Side-chain preferences of a minibinder against the methyltransferase CheR

A tryptophan at the start of a helix was the most distinctive residue of the site, lying beside a patch of leucine and valine side chains edged with serines and aspartates. The target was a sequence from the chemotaxis protein methyltransferase CheR of Gemmataceae, possibly a single domain, and the binder was a helical miniprotein of 65 residues. All structures and binding outcomes described here were predicted by computation, and none came from an assay.

Target sequence: MNVEAVPLRVMCVDDNQDAADSAAVLLELYGCEVAVCYDGPSALAEALRFSPDVCLIDFNMPGMSGCELAERLRQWRRSRPVFLIAVTANGTDAAREMTTTAGFDRHLVKPVDWSELSAILSDIEHALGRAEGVSKRVQRGH

Starting binder sequence: PSKAERAAMIEVLKEEIKELMVAKAEVVRRYNESSDGEERERLARESQRLSDAMWSKADQVVALQ

In silico complex, binder last:
């Protein structure tokens, strides 16, 4: 093994602390670096420290909603891509429209199926791996 | 259970989750390669069972922490 993968940095935001913590267990075992937050304001503060590649956000949080959080994260990350995944209680067309309008890139319905989540993460790894092909060229001049 | 016993239980659960992740990846691969409707249904049920087991074990890890 001569190449160390750069792990995805995933931030989980869910007011259900056990759900957020359980997701973190699986994501860490999958190979991600993970930060866990239980509300919108703490997620905004943590995003600055952690610089996530992916945010997994419960859409229906009390206080600051997932929509509000997504808008704030998008404004903060205008110069660097961050993938926003909404987790919702329902898969109605109205719910999907709300998450799309709020700027989420993907939508998962509770209870979250690991197959769906891991497939999304794999897609993101692939997209970032193409961007990170540049970093291997950076060894030669930067 | 003592702190040491909880830590040991957590490590066992994490290993079981890793095994489930490998099994699930194989089931998903076979599902994606199959064109037989009955086989796909059986693989989908197994995929769901593995996902449920992974989450259940993750919940147990959290409870022991």
């Amino acid at each position: 093994m001569n190449v160390e993968a750069v792990p995805l940095r995933v931030m989980c935001v869910d007011d259900n602390q056990d759900a957020a913590d359980s997701a973190a267990v699986l994501l860490e075992l999958y190979g991600c670096e993970v930060a866990v937050c239980y509300d919108g304001p703490s997620a905004l503060a943590e995003a600055l420290r952690f610089s996530p590649d992916v945010c997994l956000i419960d859409f229906n949080m009390p206080g600051m909603s997932g929509c509000e959080l997504a808008e704030r994260l998008r404004q903060w990350r205008r110069s660097r891509p961050v993938f926003l995944i909404a987790v919702t209680a329902n898969g109605t067309d109205a719910a999907r429209e709300m998450t799309t309008t709020a700027g989420f890139d993907r939508h998962l319905v509770k209870p979250v199926d690991w197959s769906e989540l891991s497939a999304i993460l794999s897609d993101i790894e692939h997209a970032l791996g193409r961007a990170e092909g540049v970093s291997k060229r950076v060894q030669r001049g930067h | 259970p003592s702190k040491a016993e909880r830590a040991a239980m957590i490590e066992v659960l994490k290993e079981e989750i890793k095994e489930l992740m490998v099994a699930k990846a194989e089931v998903v691969r076979r599902y994606n390669e199959s064109s037989d409707g009955e086989e796909r249904e059986r693989l989908a049920r197994e995929s769901q069972r593995l996902s449920d087991a992974m989450w259940s074990k993750a919940d147990q890890v959290v409870a022991l922490q």

On the binder's first helix, K14, I17, K18 and M21 gathered around target L29, with M21 also reaching target L26, Y30 and W114, while K24 formed a salt bridge with target D113. On its second helix, S47 and S51 hydrogen-bonded to the target segment from D113 to S115, and M54 rested on target W114. Binder W55, A58, V61 and V62 followed the target helix from L26 back to D18. Each round mutated the baseline, meaning the best design up to that point.

In round 1, the A63->K variant was scored against the baseline, and its predicted binding was judged about equivalent. Neither alanine nor lysine kept a steady contact with the target from this second-helix position, and the mutation was not kept.

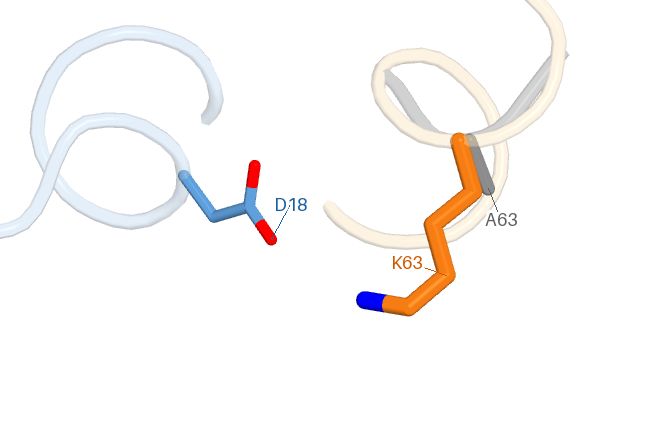
A63->K near target D18, with the old side chain in gray, the new one in orange and the target residue in blue. Here and below, any dashes link polar atoms that lie close in one sampled model; the discussion ignores those that don't recur across predictions.

Round 2 set V61->I against the baseline, and the two were predicted to bind about equally. Isoleucine leaned on target V25 as valine had, while binder K18 lost its contact with target L29. The extra carbon appeared to be tolerated without benefit, so valine stayed.

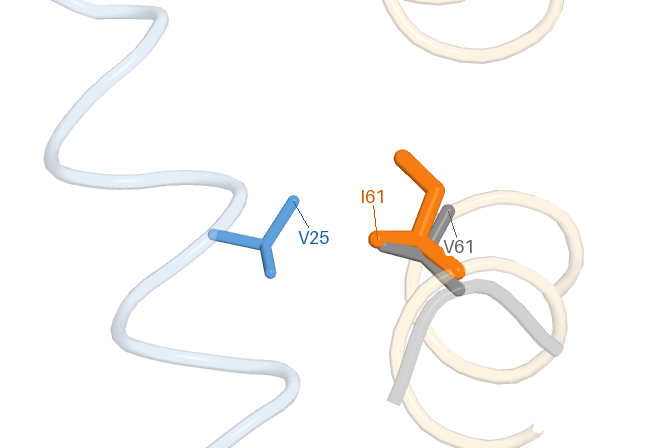
V61->I beside target V25.

The W55->F/D59->N variant of round 3 was predicted to be a far weaker binder than the baseline. Binder W55 had lain against target S22, A23, L26 and V112 and hydrogen-bonded to the V112 backbone. Phenylalanine, which has no ring NH to donate, lost that bond and the S22 and A23 contacts, although it reached target W114. Binder N59 preserved the aspartate's hydrogen bond to target S22. Loss of the indole was thus the likelier cause, but neither mutation was tested alone, and both were dropped.

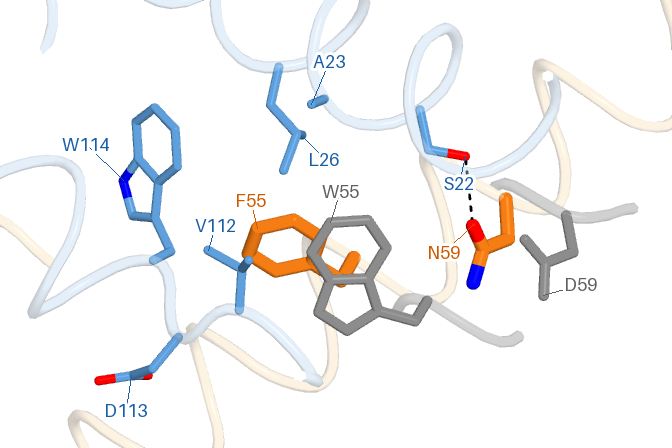
W55->F/D59->N with target S22, A23, L26, V112, D113 and W114.

In round 4, variant S47->R/S51->V behaved in the prediction as a severely compromised binder. Binder S47 had hydrogen-bonded to target S115, and binder S51 to target D113 and the W114 backbone. Valine has no hydroxyl and arginine needs much more room, so either might have upset this polar patch. The variant could not be placed reliably on the target and was discarded.

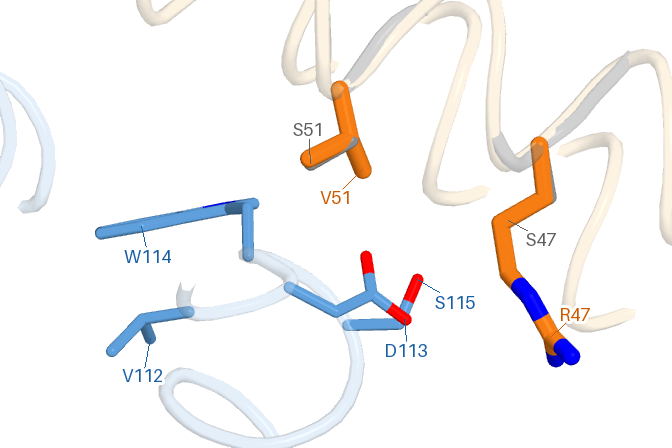
S47->R/S51->V laid onto the earlier pose, with target V112, D113, W114 and S115.

When K14->S/I17->Y was introduced in round 5, predicted binding was greatly weakened. Binder K14 had rested on target L29, and binder I17 on target L26 and L29. Shortening one side chain while enlarging the other may have spoiled the fit around these leucines, though no dependable complex emerged to show it. The baseline stood.

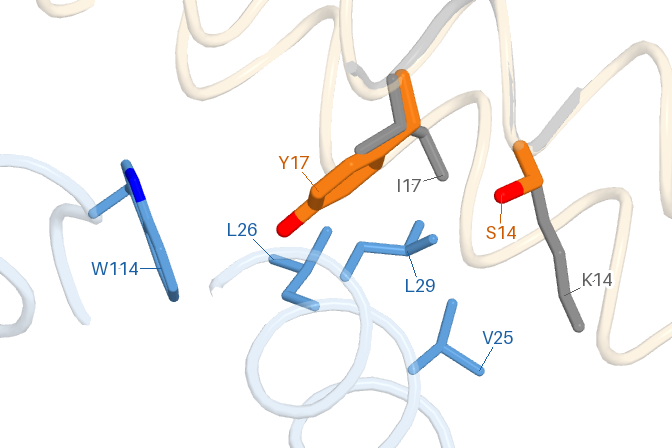
K14->S/I17->Y superimposed on the earlier pose, with target V25, L26, L29 and W114.

Carrying K14->V alone in round 6, the binder was heavily impaired in predicted binding relative to the baseline. Its position on the target was uncertain. Lysine has a long hydrocarbon stem beneath its charge, and short, branched valine may have been unable to cover target L29 in the same way. Lysine was retained.

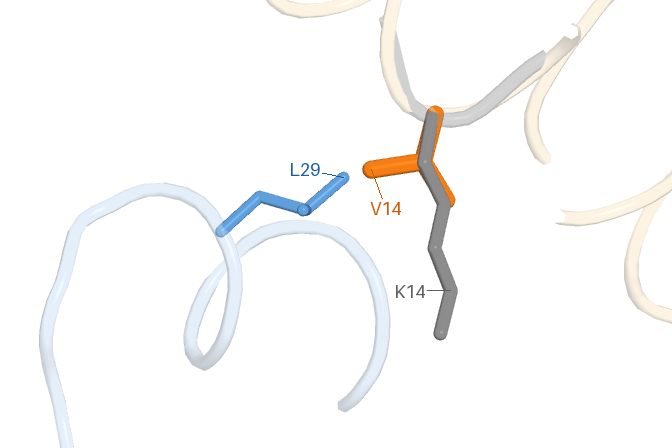
K14->V laid onto the earlier pose beside target L29.

In round 7, V61->W was scored against the baseline, and its predicted binding was judged far worse. No trustworthy bound arrangement was found, and the mutation was rejected. Since valine and isoleucine had both fitted against target V25, the indole was probably too bulky for that space.

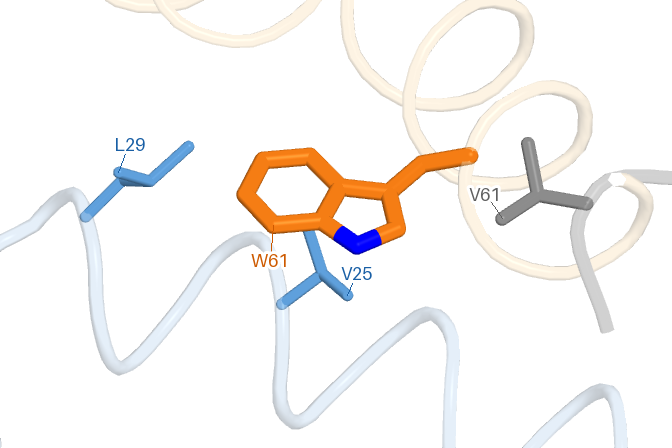
V61->W with target V25 and L29.

Round 8 compared M21->V with the baseline, and the variant was predicted to bind far more weakly. Methionine had spanned target L26, L29, Y30 and W114, linking the leucine patch to the tryptophan. Valine was plausibly too short to fill that space, although its own contacts could not be established. Methionine stayed.

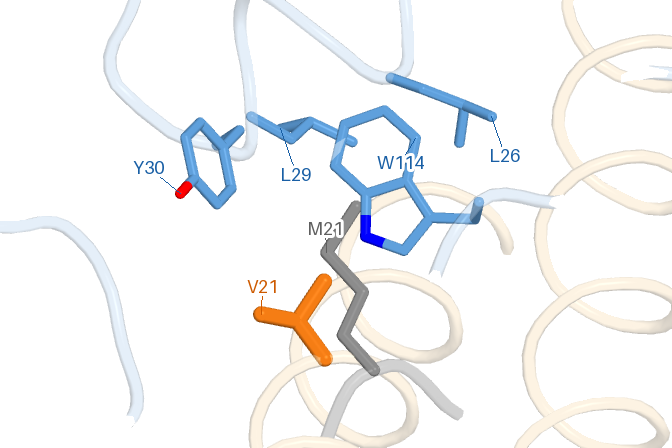
M21->V among target L26, L29, Y30 and W114.

The K14->P variant of round 9 was computed to be a much weaker binder than the baseline. It yielded no reliable complex and was set aside. Like the other replacements here, proline removed the long side chain that had lain on target L29, and its lack of a backbone NH may also have disturbed the first helix.

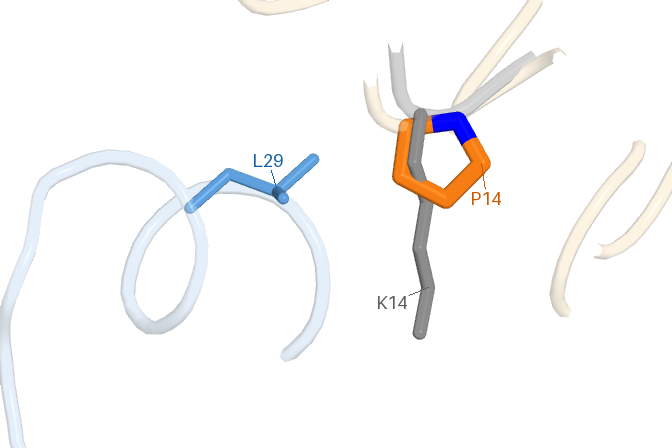
K14->P overlaid on the earlier pose, next to target L29.

In round 10, variant K14->E/I17->L behaved in the model as a badly compromised binder. Glutamate reversed the charge beside target L29, and leucine altered the branching against target L26 and L29. With the binding mode unresolved, the two effects could not be separated, though the earlier rounds made loss of the lysine a sufficient suspect. Neither mutation was kept.

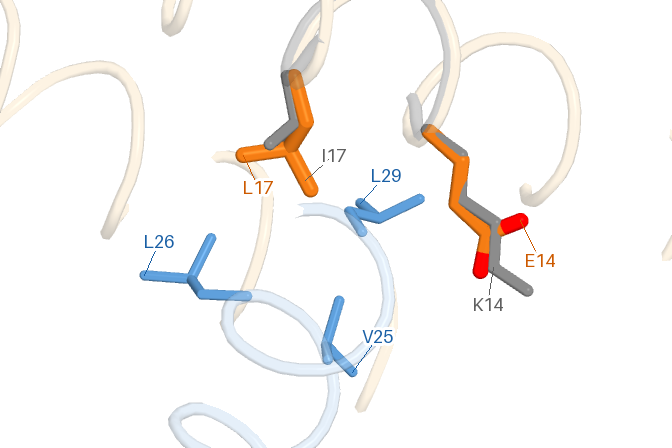
K14->E/I17->L laid onto the earlier pose, with target V25, L26 and L29.

When V28->S was introduced in round 11, modelled binding was sharply weakened. This first-helix valine had only grazed target S115, serine made no lasting contact, and the binder adopted a different pose. So slight a contact did not explain so large a loss. The starting design remained the baseline.

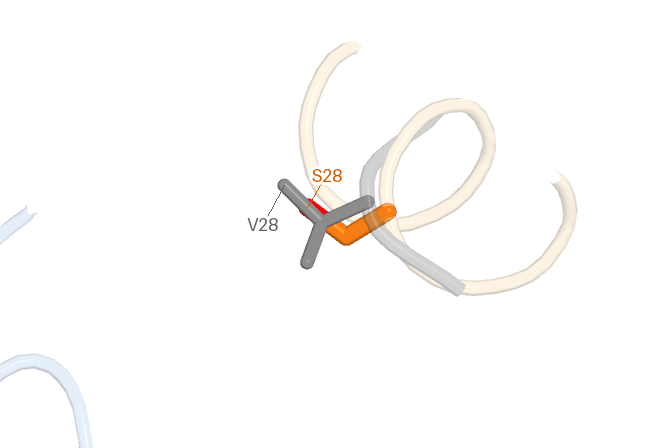
V28->S with the old binder laid onto the new pose and no target residue near enough to be drawn.

Carrying Q65->R in round 12, the binder was improved in predicted binding over the baseline. Glutamine at the binder's C-terminus had made no steady contact, whereas arginine just brushed target V25. A positive charge might have suited the acidic residues along that target helix, but no salt bridge was seen. The variant became the baseline.

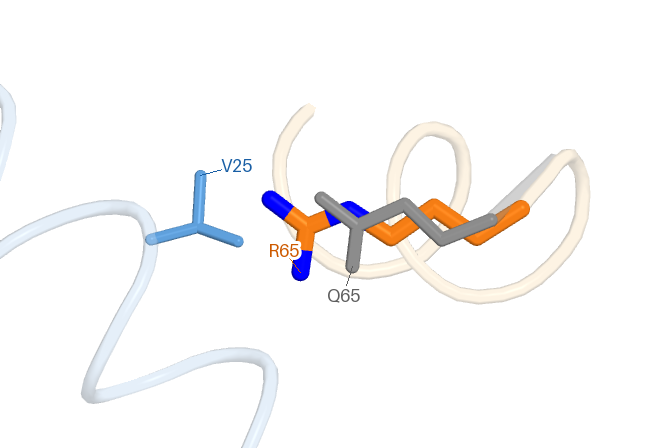
Q65->R near target V25.

In round 13, M54->E was scored against this new baseline, and its predicted binding was judged about equivalent. Glutamate replaced methionine's nonpolar contact with target W114 by a hydrogen bond, while binder K24 lost its contact with the same tryptophan. Gains and losses may have cancelled, and the mutation was not adopted.

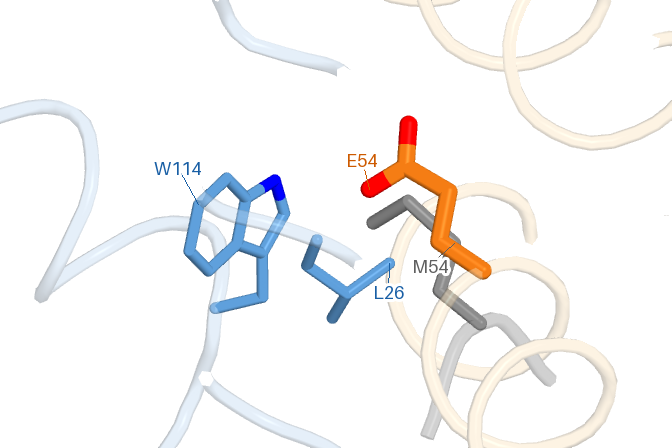
M54->E with target L26 and W114.

Round 14 set V22->P against the baseline, and the variant was predicted to bind more tightly. Neither residue engaged the target steadily, and binder S47 lost its hydrogen bond to target S115, so the contacts offered no explanation. Proline usually strains a helix, but here it may have bent the first helix favorably. It was carried forward with R65.

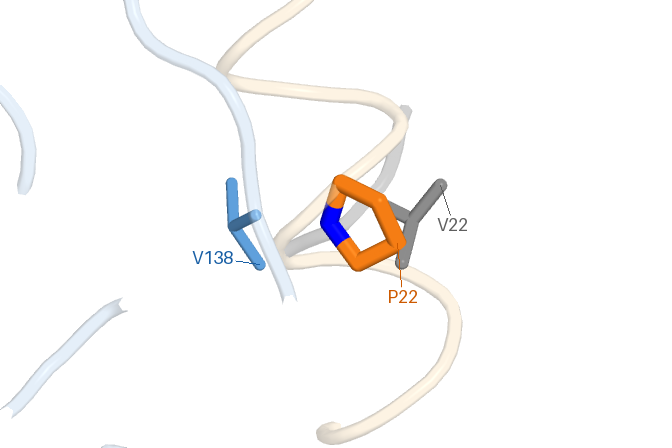
V22->P with target V138, the old binder laid onto the new pose.

The V28->S/V62->H variant of round 15 was predicted to be a far weaker binder than the baseline. Binder V62 had sat against target D18, D21 and S22; histidine gained a hydrogen bond to D18 but no longer met S22. Binder residue 28 skimmed target S115 both before and after. Because V28->S had been very damaging alone, the histidine could not be assigned the blame. Both were dropped.

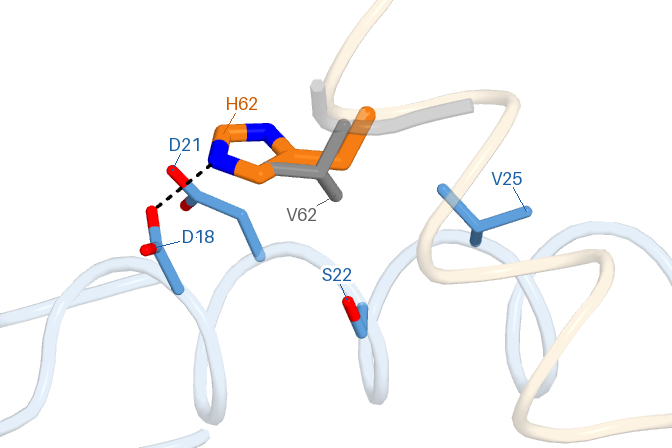
V62->H with target D18, D21, S22 and V25.

In round 16, variant M54->L behaved in the prediction as an improved binder. Leucine kept the contact with target W114 and added one with target L26, although binder M21 no longer met target L29. Glutamate had been tolerated here, so the gain probably reflected leucine's particular shape more than a strict need for a nonpolar residue. L54 joined the baseline.

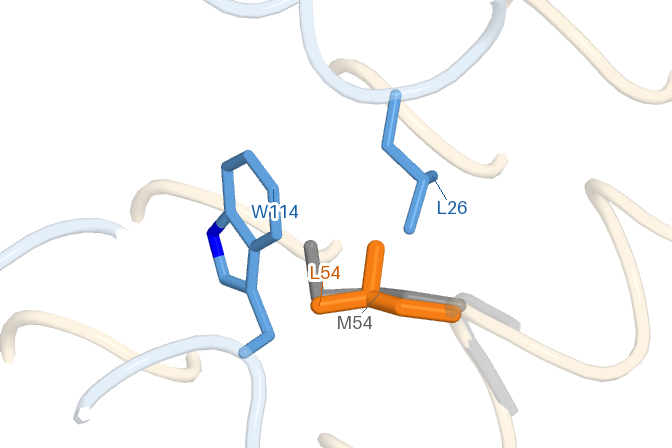
M54->L with target L26 and W114.

When S51->N/A63->K was introduced in round 17, predicted binding was improved. Binder N51 kept the serine's hydrogen bond to the target W114 backbone and exchanged the bond to target D113 for one to the V112 backbone, while still lying against D113. An amide can both donate and accept hydrogen bonds, which suits an exposed stretch of main chain. Binder K63 lightly touched target D18, where alanine had made no steady contact.

Elsewhere, binder W55 regained contact with target S22, binder L54 left target L26, and binder K24 lost a hydrogen bond to target S115. Binder D59 gave up its bond to target S22 and lay near the like charge of target D18. The neutral result of A63->K in round 1 pointed toward the asparagine, but that test had used a different baseline. Both mutations were carried forward.

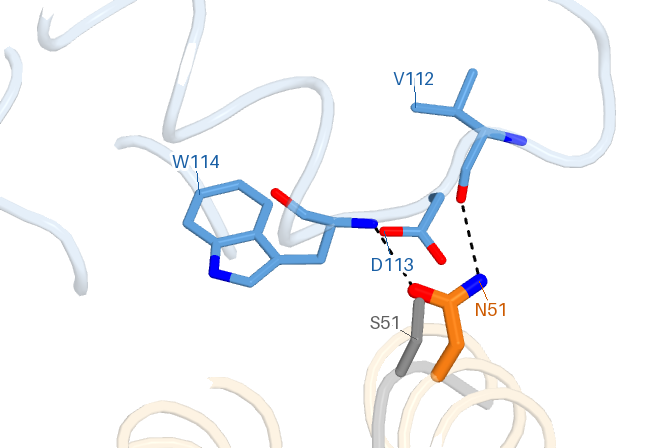
S51->N beside target V112, D113 and W114.

Carrying M21->I in round 18, the binder was essentially unchanged in predicted binding relative to the baseline. Isoleucine retained the contact with target W114 but not those with target L26 and Y30. Since it branches as valine does, the loss in round 8 more likely reflected valine's smaller size or a less forgiving baseline. Methionine was retained.

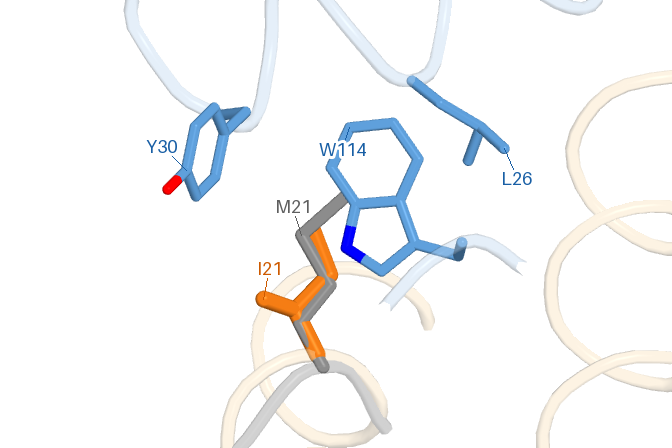
M21->I with target L26, Y30 and W114.

In round 19, M21->L was scored against the baseline, and its predicted binding was judged about equivalent. Leucine held target W114 and traded target L26 and Y30 for L29, while binder L54 and V62 regained target L26 and D18, respectively. The contacts seemed to be redistributed without net benefit, and the baseline stood.

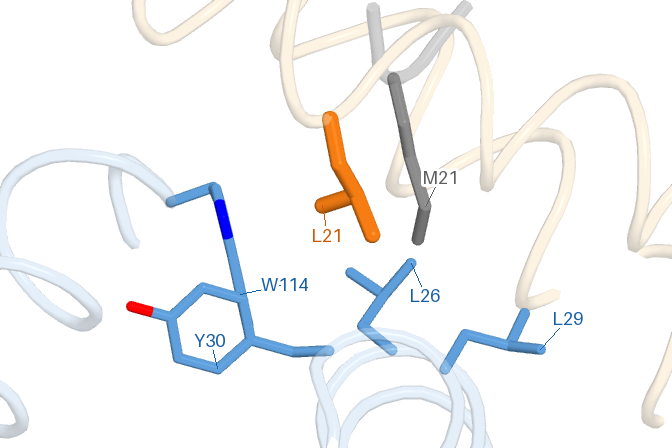
M21->L with target L26, L29, Y30 and W114.

The best design overall was therefore that of round 17, carrying V22->P/S51->N/M54->L/A63->K/Q65->R. It was predicted to bind far better than the starting design, and its interface was modelled with confidence.

Final binder sequence: PSKAERAAMIEVLKEEIKELMPAKAEVVRRYNESSDGEERERLARESQRLNDALWSKADQVVKLR

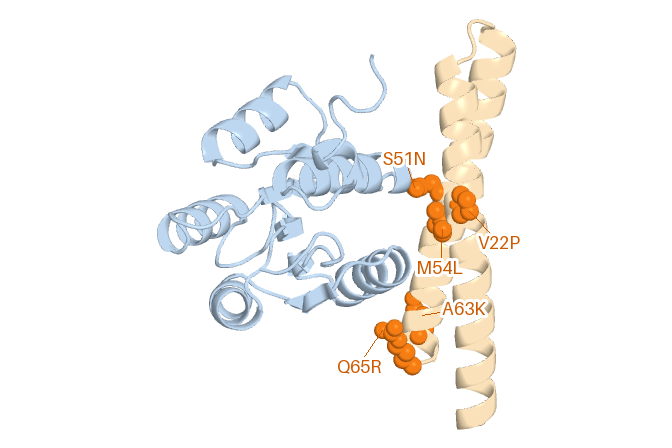
The whole final complex, with the target in pale blue, the binder in pale orange and side chains that differ from the start as orange spheres.

Taken together, the predictions favored a binder that covered target V25, L26, L29 and W114 with closely fitting nonpolar groups and hydrogen-bonded to the target backbone at V112 and W114. On the binder's second helix, this meant tryptophan at 55, leucine at 54, a compact polar residue such as asparagine at 51, and valine or isoleucine at 61, with A58 and V62 completing the surface. On the first helix, it meant a long lysine at 14 beside I17, and methionine, leucine or isoleucine at 21, while binder K24, which was never varied, paired with target D113. Proline at 22 and arginine at 65 were also favored, for less evident reasons.

The predictions argued against shortening binder residue 14, placing valine at 21, tryptophan at 61 or serine at 28, and, on the evidence of paired mutations only, removing the hydrogen-bonding groups at 51 and 55.